# A helical minibinder on the sheet of an HMA domain-containing protein

The surface this binder covers is a stretch of β-sheet and its adjoining loops on an HMA domain-containing protein from a Bacillota bacterium. Hydrophobic side chains lie across the strands, bordered by small polar and charged residues.

Target sequence: MRAPGASCDTGHAITAADPRCGFTTRGVVRMKRQMFLFRDLTCPTCAAKLEASVRKMEGVRSASVSFATGALTVEYDEAVVSPEQIAQVVRALNLSVASVIDRPQG

Starting binder, 90 residues: EERRSLRETLRRILEDFREFKKENKEDAEVDEIAQSIAEVLDFADDDEDLLRFARHLYRIFAAKAKRAKGKAKKLYKRIKDRLKEALEEI

Predicted complex (target, then binder):
């Protein structure tokens, strides 16, 4: 996983001040991983819509929905998108979150 | 410290899915479940997160066991029962 929030998508490790990104990452850049556990995700079309909707959000690095376990795993840049914005997308699809699991920061 | 470990229970469940896949060449659903369990085992640092995930899986597999047919039903029921036992220990 690489790249600050700019559109740089090279296969090499880039130092923090890479001019090809057009902008330095001087704020706190936090890639956060969360798993949202849904109370009732029983519609495969709803699962696909959720994954697509979250994946296209700016700041989301990856989004994967497991219909089989009713879970959404998302990795996102907390400086660009907030957990509240992700939760709003979930609610717009009439899904109920039963629990959220966070990766501790160590 | 004695340990009635949810982590151990989830690890055994992961093995069950991987063996089921080898024997039955089941589709992406079994892979998704195994991947989800592996992610939590790597992801969760404390027992509270594991407890939340185990409770979630219990609800999921109880529903799946009611609706599934054939070999998958037996697998889901066994996993539900293992989760129930582990949760009752805690």
């Amino acid at each position: 996983m690489r790249a600050p929030g700019a559109s740089c998508d090279t296969g090499h490790a880039i130092t923090a001040a890479d001019p090809r990104c057009g902008f330095t990452t001087r704020g706190v850049v936090r890639m956060k991983r969360q798993m949202f556990l849904f109370r009732d995700l029983t519609c495969p079309t709803c699962a696909a819509k959720l994954e697509a909707s979250v994946r296209k959000m700016e700041g989301v690095r990856s989004a994967s929905v497991s219909f089989a376990t009713g879970a959404l795993t998302v990795e996102y840049d907390e400086a660009v998108v907030s957990p509240e914005q992700i939760a709003q997308v979930v609610r717009a699809l009439n899904l109920s979150v039963a629990s959220v699991i966070d990766r501790p920061q160590g | 410290e004695e340990r009635r470990s949810l982590r151990e229970t989830l690890r055994r469940i992961l093995e069950d899915f991987r063996e089921f896949k080898k024997e039955n060449k089941e589709d992406a659903e079994v892979d998704e479940i195994a991947q989800s369990i592996a992610e939590v085992l790597d992801f969760a640092d404390d027992d509270e997160d594991l407890l939340r995930f185990a409770r979630h899986l219990y609800r999921i597999f109880a529903a799946k066991a009611k609706r599934a047919k054939g070999k998958a039903k037996k697998l889901y029921k066994r996993i539900k029962d293992r989760l129930k036992e582990a949760l009752e220990e805690i």

The binder's second and third helices cover the target's hydrophobic patch of Met35, Leu37 and Ile101. They also reach the target's Phe67–Thr69 loop and a charged edge bearing Arg33 and Arg103.

All structures and outcomes here are computed, and none has been checked by experiment. Each mutant is made from the running best and compared with it, and its substitutions are carried forward only if it ranks higher.

## Helix 2, between the charged edge and the loop

With F43M and R52K, predicted affinity rises, and both enter the running best. The binder's Met43 keeps most of the phenylalanine's contacts, trading the target's Asp102 for Met35. Its Lys52 rests against the target's Ser99 and hydrogen-bonds to the Val100 backbone, which the arginine only grazed. Slimmer side chains may settle better on the sheet, though either substitution could be responsible.

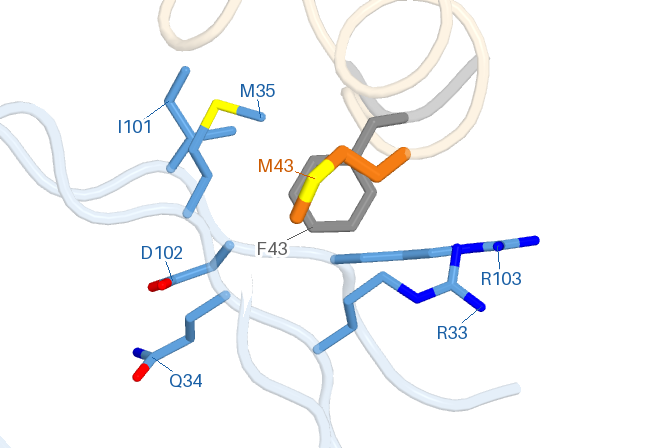
F43M, with the old side chain gray, the new one orange, and target residues Arg33, Gln34, Met35, Ile101, Asp102 and Arg103 blue. These views use one predicted model apiece and draw its polar contacts as dashes; some don't hold up in repeat predictions, and the text doesn't count them.

E32Q with E39P ranks lower. The binder's Glu32 hydrogen-bonds to the backbone of target Phe67 and Ala68, whereas glutamine merely brushes that loop. Proline gives up Glu39's hydrogen bond to the target's Thr73 and, lacking a backbone NH, may also disturb the helix.

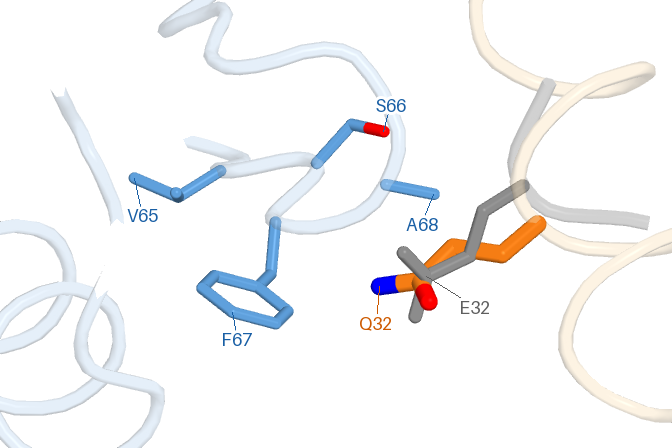
E32Q beside the target's Val65, Ser66, Phe67 and Ala68.

Combining E32F and I60L is expected to hurt. Leucine touches the target's Thr69 as isoleucine does, but phenylalanine loses the hydrogen bonds to the loop and finds little packing in return. Position 32 is therefore the likelier cause.

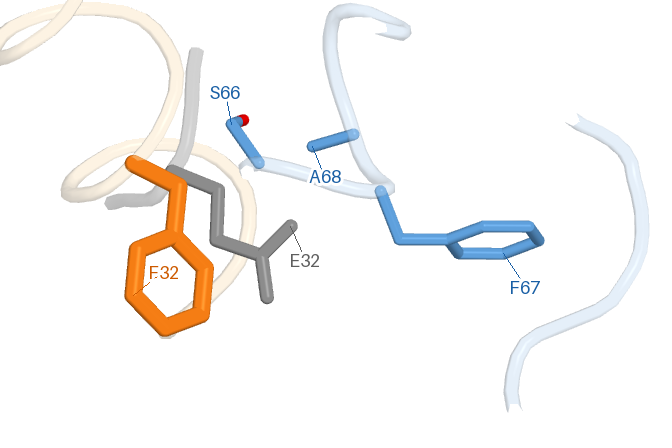
E32F near the target's Ser66, Phe67 and Ala68.

Predicted affinity falls with E39I and M43R. Isoleucine exchanges the hydrogen bond to target Thr73 for contact with Met35. Arginine loses most of the methionine's packing and brings a positive charge close to the target's Arg33, whose salt bridge with the binder's Asp42 disappears. Repulsion plausibly contributes.

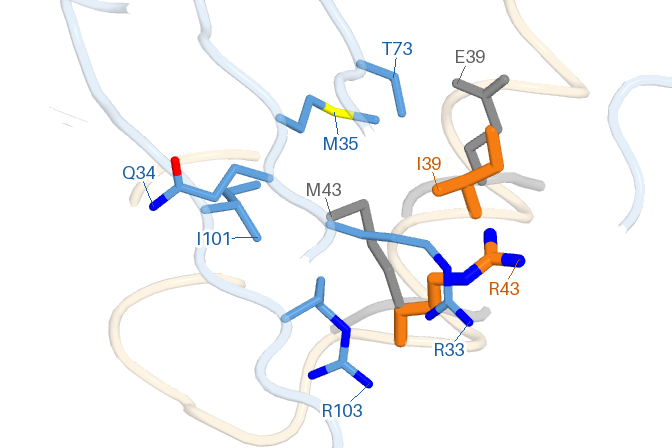
M43R and E39I among target residues including Arg33, Met35, Thr73 and Arg103.

## Along helix 3

The D49I and K64F mutant ranks far lower. In the running best, Asp49 lies against the target's Ile101, while Lys64 contacts target Ala68 and hydrogen-bonds to its backbone. The mutant cannot be placed reliably on the target, so there are no trustworthy new contacts to compare.

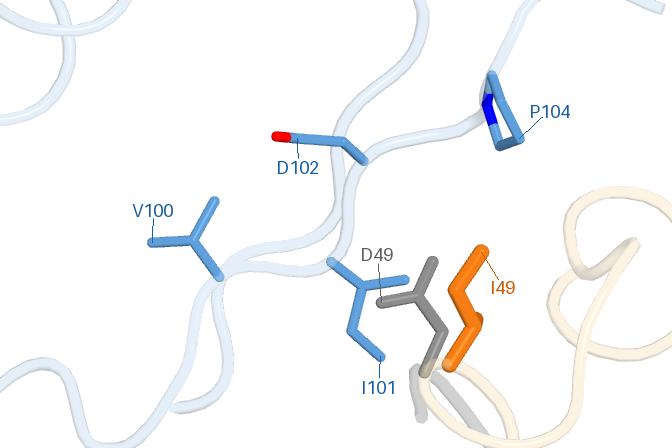
D49I with the target's Val100, Ile101, Asp102 and Pro104.

K52Q together with L57N is expected to hurt. Glutamine hydrogen-bonds to the target's Ser99 in place of the Val100 backbone, and the binder's Ser36 loses a bond to target Ser66. Position 57 hardly reaches target Thr69 in either form, so any cost there may come from putting asparagine within a helix.

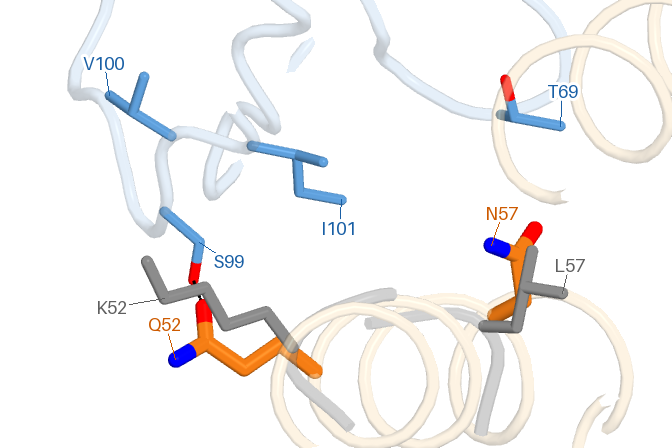
K52Q and L57N with the target's Thr69, Ser99, Val100 and Ile101.

K25P and I60V leave the ranking about where it was. Binder position 25 sits in a loop with no lasting target contact before or after. Valine, a carbon shorter than isoleucine, only skims the target's Ala68 and Thr69, apparently at little cost.

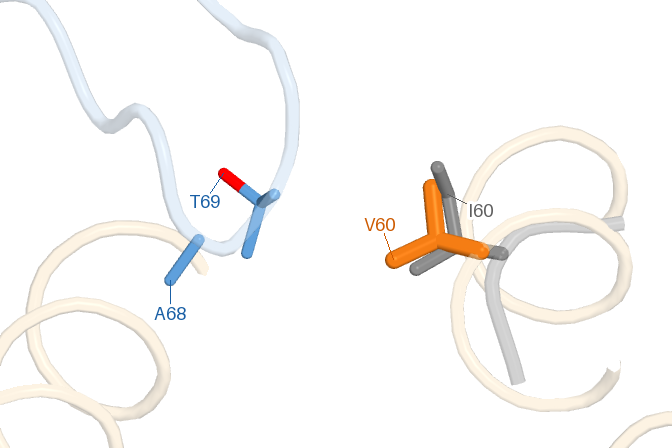
I60V beside the target's Ala68 and Thr69.

With D49I and K64M, predicted affinity falls sharply. The binder residues touching target Ile101 and Ala68 again both become hydrophobic, and again no dependable binding arrangement emerges. D49I is common to both mutants, but so is the removal of Lys64, leaving the cause unresolved.

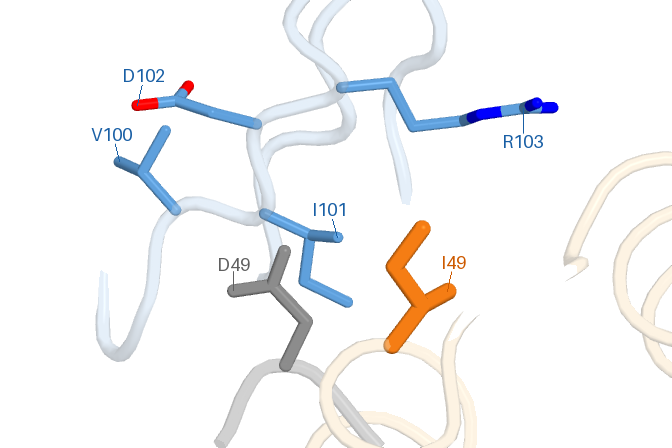
D49I near the target's Val100, Ile101, Asp102 and Arg103.

## The acidic residues at the rim

E32I with D42E ranks lower. Isoleucine still touches the target's Ala68, but its side chain cannot hydrogen-bond to the loop. Glutamate at 42 keeps the charge yet loses the salt bridge to target Arg33 and only grazes Arg103, suggesting that length matters here too.

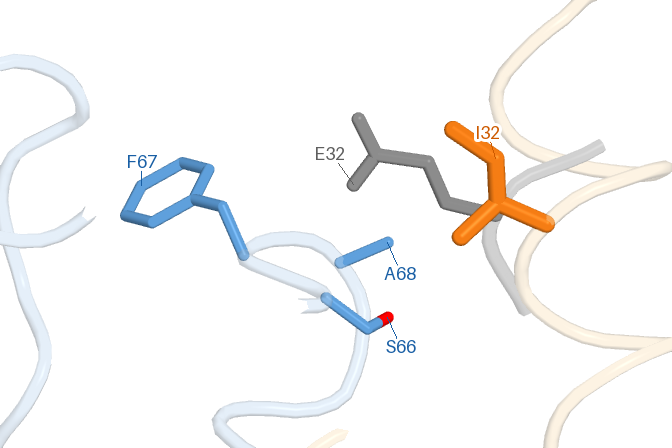
E32I beside the target's Ser66, Phe67 and Ala68.

D49M and K64Y together are expected to hurt. Methionine extends the aspartate's contact with target Ile101 as far as Pro104, and tyrosine retains both the packing and the backbone hydrogen bond at target Ala68. These contacts do not explain the decline, which may instead reflect the two lost charges.

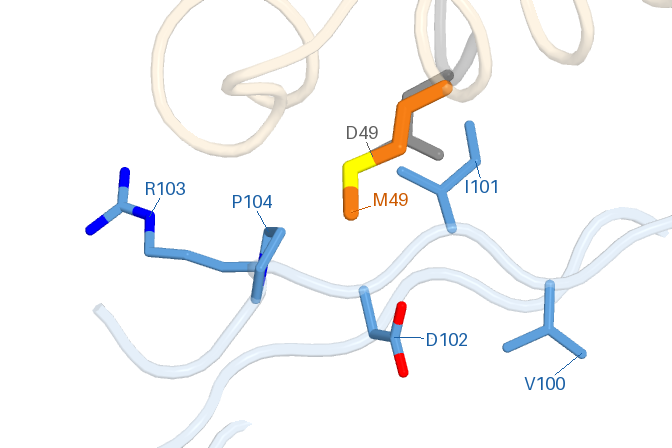
D49M alongside the target's Val100 through Pro104.

Predicted affinity is essentially unchanged by E32D and I33V. Aspartate keeps the backbone hydrogen bond to target Ala68 and swaps the one to Phe67 for a bond to Ser66. Valine holds on to target Thr69 but lets go of Ala68. The loop seems to accept a shorter carboxylate.

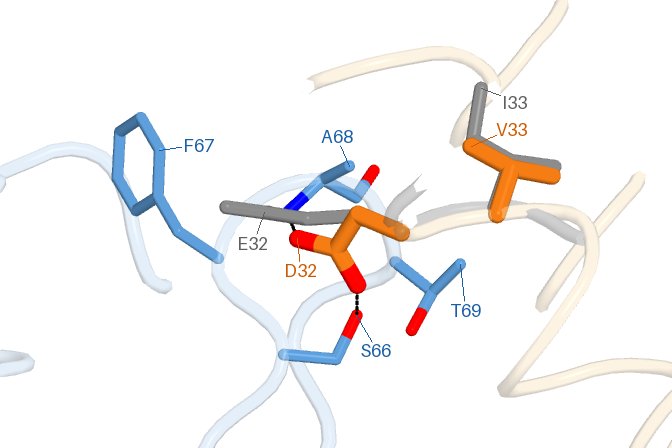
E32D and I33V with the target's Ser66 through Thr69.

The mutant carrying E32F and M43Q ranks far lower. It replaces both the carboxylate that bonds to the target's loop and the methionine that lies across target Arg33, Gln34 and Met35. Its placement is too uncertain to read, but weakening two separate anchors could account for the size of the drop.

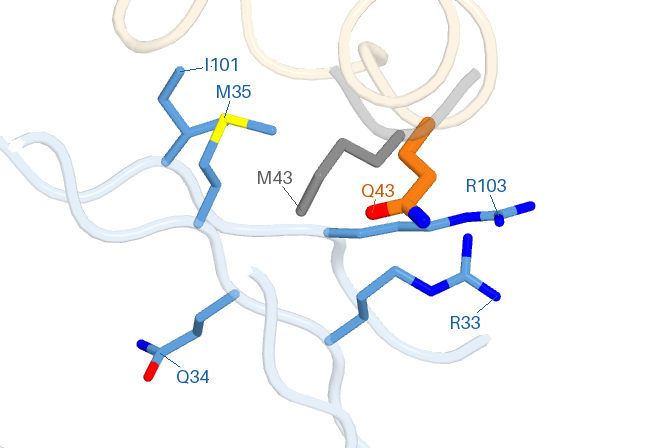
M43Q, with the mutant laid onto the earlier design's pose, near the target's Arg33, Gln34, Met35, Ile101 and Arg103.

## Over and around the hydrophobic patch

E32D paired with V40A ranks higher and becomes the running best. This time aspartate keeps the backbone bonds to target Phe67 and Ala68 while adding Ser66. Alanine still touches the target's Met35, although the binder's Ser36 loses its bond to target Ser66 and its Met43 leaves target Ile101. Since E32D made little difference alongside I33V, the smaller residue at 40 may help the helix settle, but no mutant tests it alone.

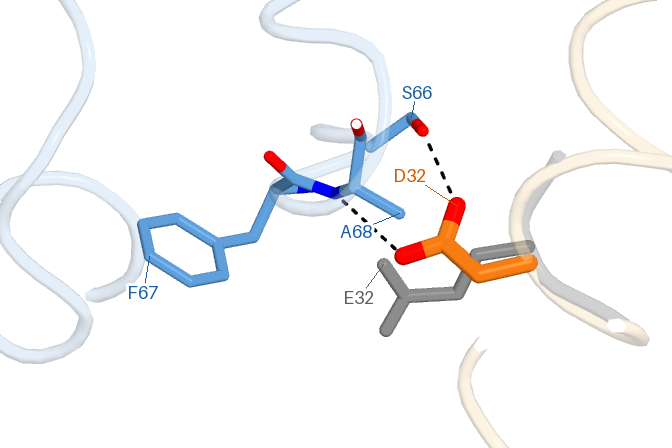
E32D beside the target's Ser66, Phe67 and Ala68.

M43Q with H56V is expected to hurt badly. Beforehand, the binder's Met43 covers target Arg33 through Met35, and its His56 leans on target Leu37 while bonding to the Thr69 backbone. Afterwards no credible complex is predicted. Both M43Q mutants end this way, which casts suspicion on glutamine without isolating it.

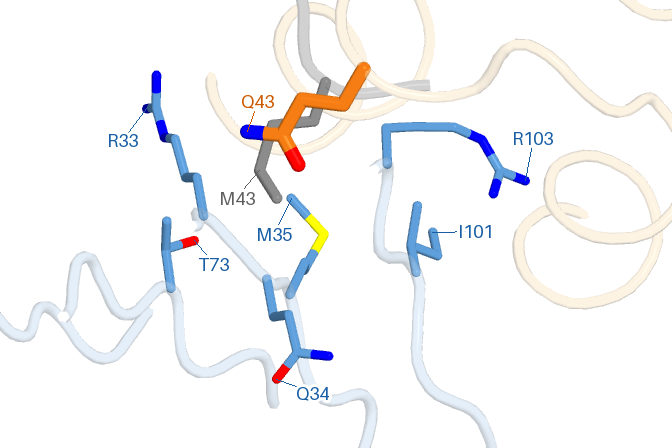
M43Q among target residues including Arg33, Gln34, Met35 and Ile101.

E1S and F53Y are expected to help, and both are carried forward. Binder residue 1 makes no stable target contact in either form, while tyrosine covers the same target Met35, Leu37 and Ile101 as phenylalanine. Location makes F53Y the likelier contributor, but the contacts show no reason for the gain.

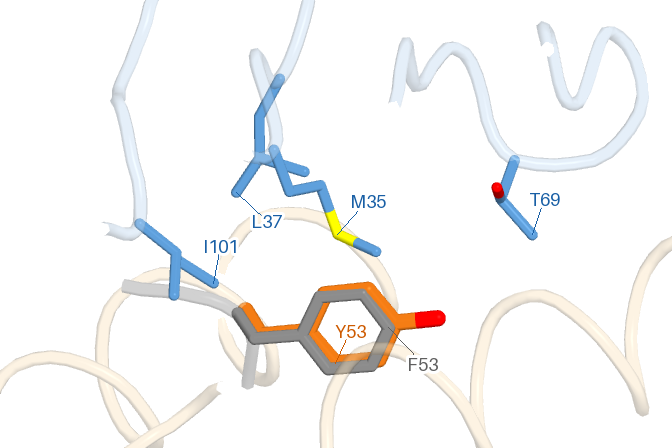
F53Y with the target's Met35, Leu37, Thr69 and Ile101.

With A40K and D49N, predicted affinity falls steeply. Asparagine stays on the target's Ile101 and even adds a backbone bond to Asp102, though the binder's Lys52 slips off target Ser99. Lysine at 40 still meets target Met35, but brings bulk and charge onto a hydrophobic surface. That mismatch, the lost charge at 49, or both may be responsible.

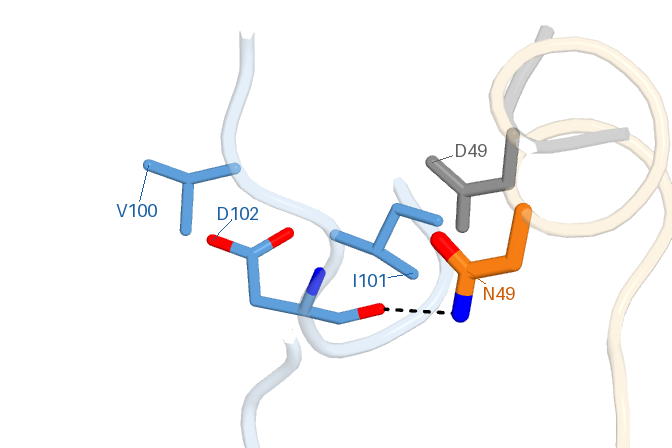
D49N beside the target's Val100, Ile101 and Asp102.

## Around the target's Thr69

I33L with S36N ranks higher, and the pair joins the running best. Leucine keeps target Ala68 but releases Thr69. Asparagine gives up the serine's hydrogen bond to target Thr69 and instead fits against Met35, Ser66 and Thr69. Elsewhere, the binder's Asp49 gains a backbone bond to target Asp102, and its Leu57 leaves target Thr69. Broader packing at 36 may outweigh the losses, though the two substitutions cannot be separated.

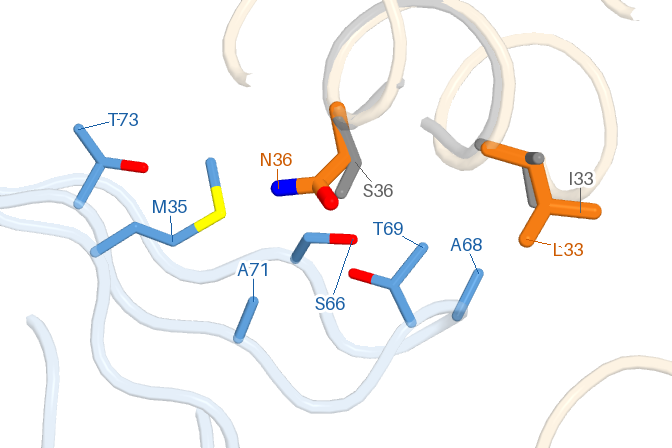
S36N and I33L among target residues including Met35, Ser66, Ala68 and Thr69.

I60V and K77E make no appreciable difference to predicted affinity. Valine preserves the isoleucine's contact with target Thr69, and position 77, on the binder's fourth helix, has no persistent target contact with either charge.

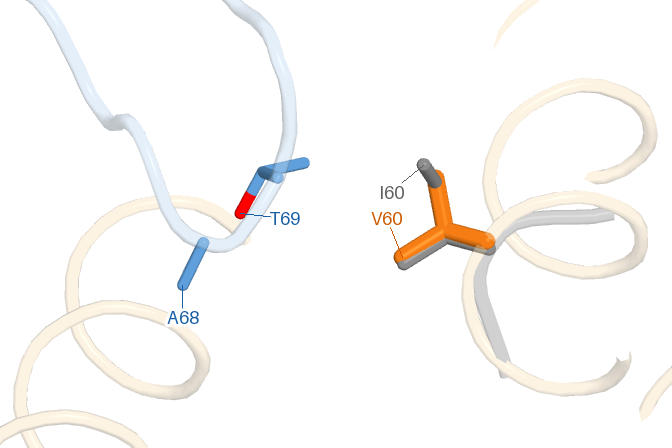
I60V near the target's Ala68 and Thr69.

I60V with K74R ranks about level with the running best. Valine again meets target Thr69, while neither lysine nor arginine at binder position 74 engages the target steadily. Isoleucine's extra carbon appears dispensable.

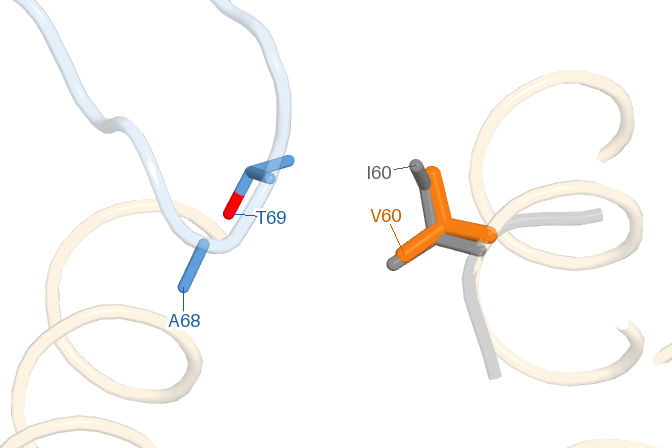
I60V with the target's Ala68 and Thr69.

## The whole interface

The overall best is the mutant that added I33L and S36N to F43M, R52K, E32D, V40A, E1S and F53Y. It ranks far higher than the starting binder, and its interface is predicted with confidence.

Final sequence: SERRSLRETLRRILEDFREFKKENKEDAEVDDLAQNIAEALDMADDDEDLLKYARHLYRIFAAKAKRAKGKAKKLYKRIKDRLKEALEEI

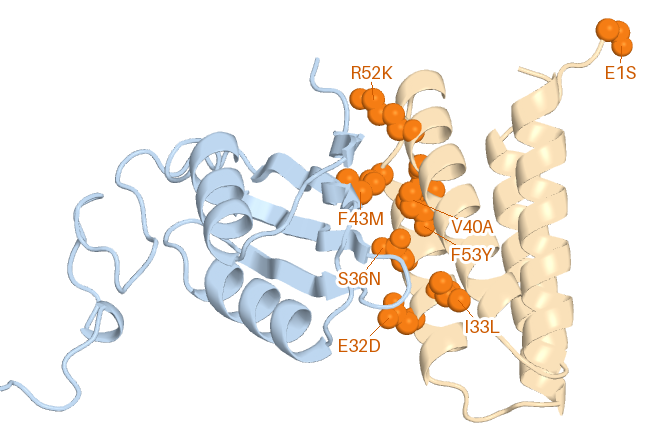
The final complex, with the target pale blue, the binder pale orange, and side chains that differ from the start as orange spheres.

Because the substitutions came in pairs, preferences at single positions are inferences. Over the target's Met35, Leu37 and Ile101, the predictions favor a binder with a small residue at 40, methionine at 43 and an aromatic ring at 53, preferably tyrosine, with His56 alongside. Against the target's Ser66–Thr69 stretch, they favor a carboxylate at 32 that bonds to the backbone, supported by the binder's Leu33, Asn36 and Lys64. Either isoleucine or valine serves at 60.

Around the rim, they favor keeping the binder's charged residues with their target partners: Glu39 with Thr73, Asp42 with Arg33, Asp49 with Ile101 and the Asp102 backbone, and Lys52 with the Val100 backbone. They disfavor uncharged replacements at 32 and 49, lysine at 40, and arginine or glutamine at 43. The best predicted fit keeps charge off the hydrophobic patch and preserves the hydrogen bonds and salt bridge at its edges.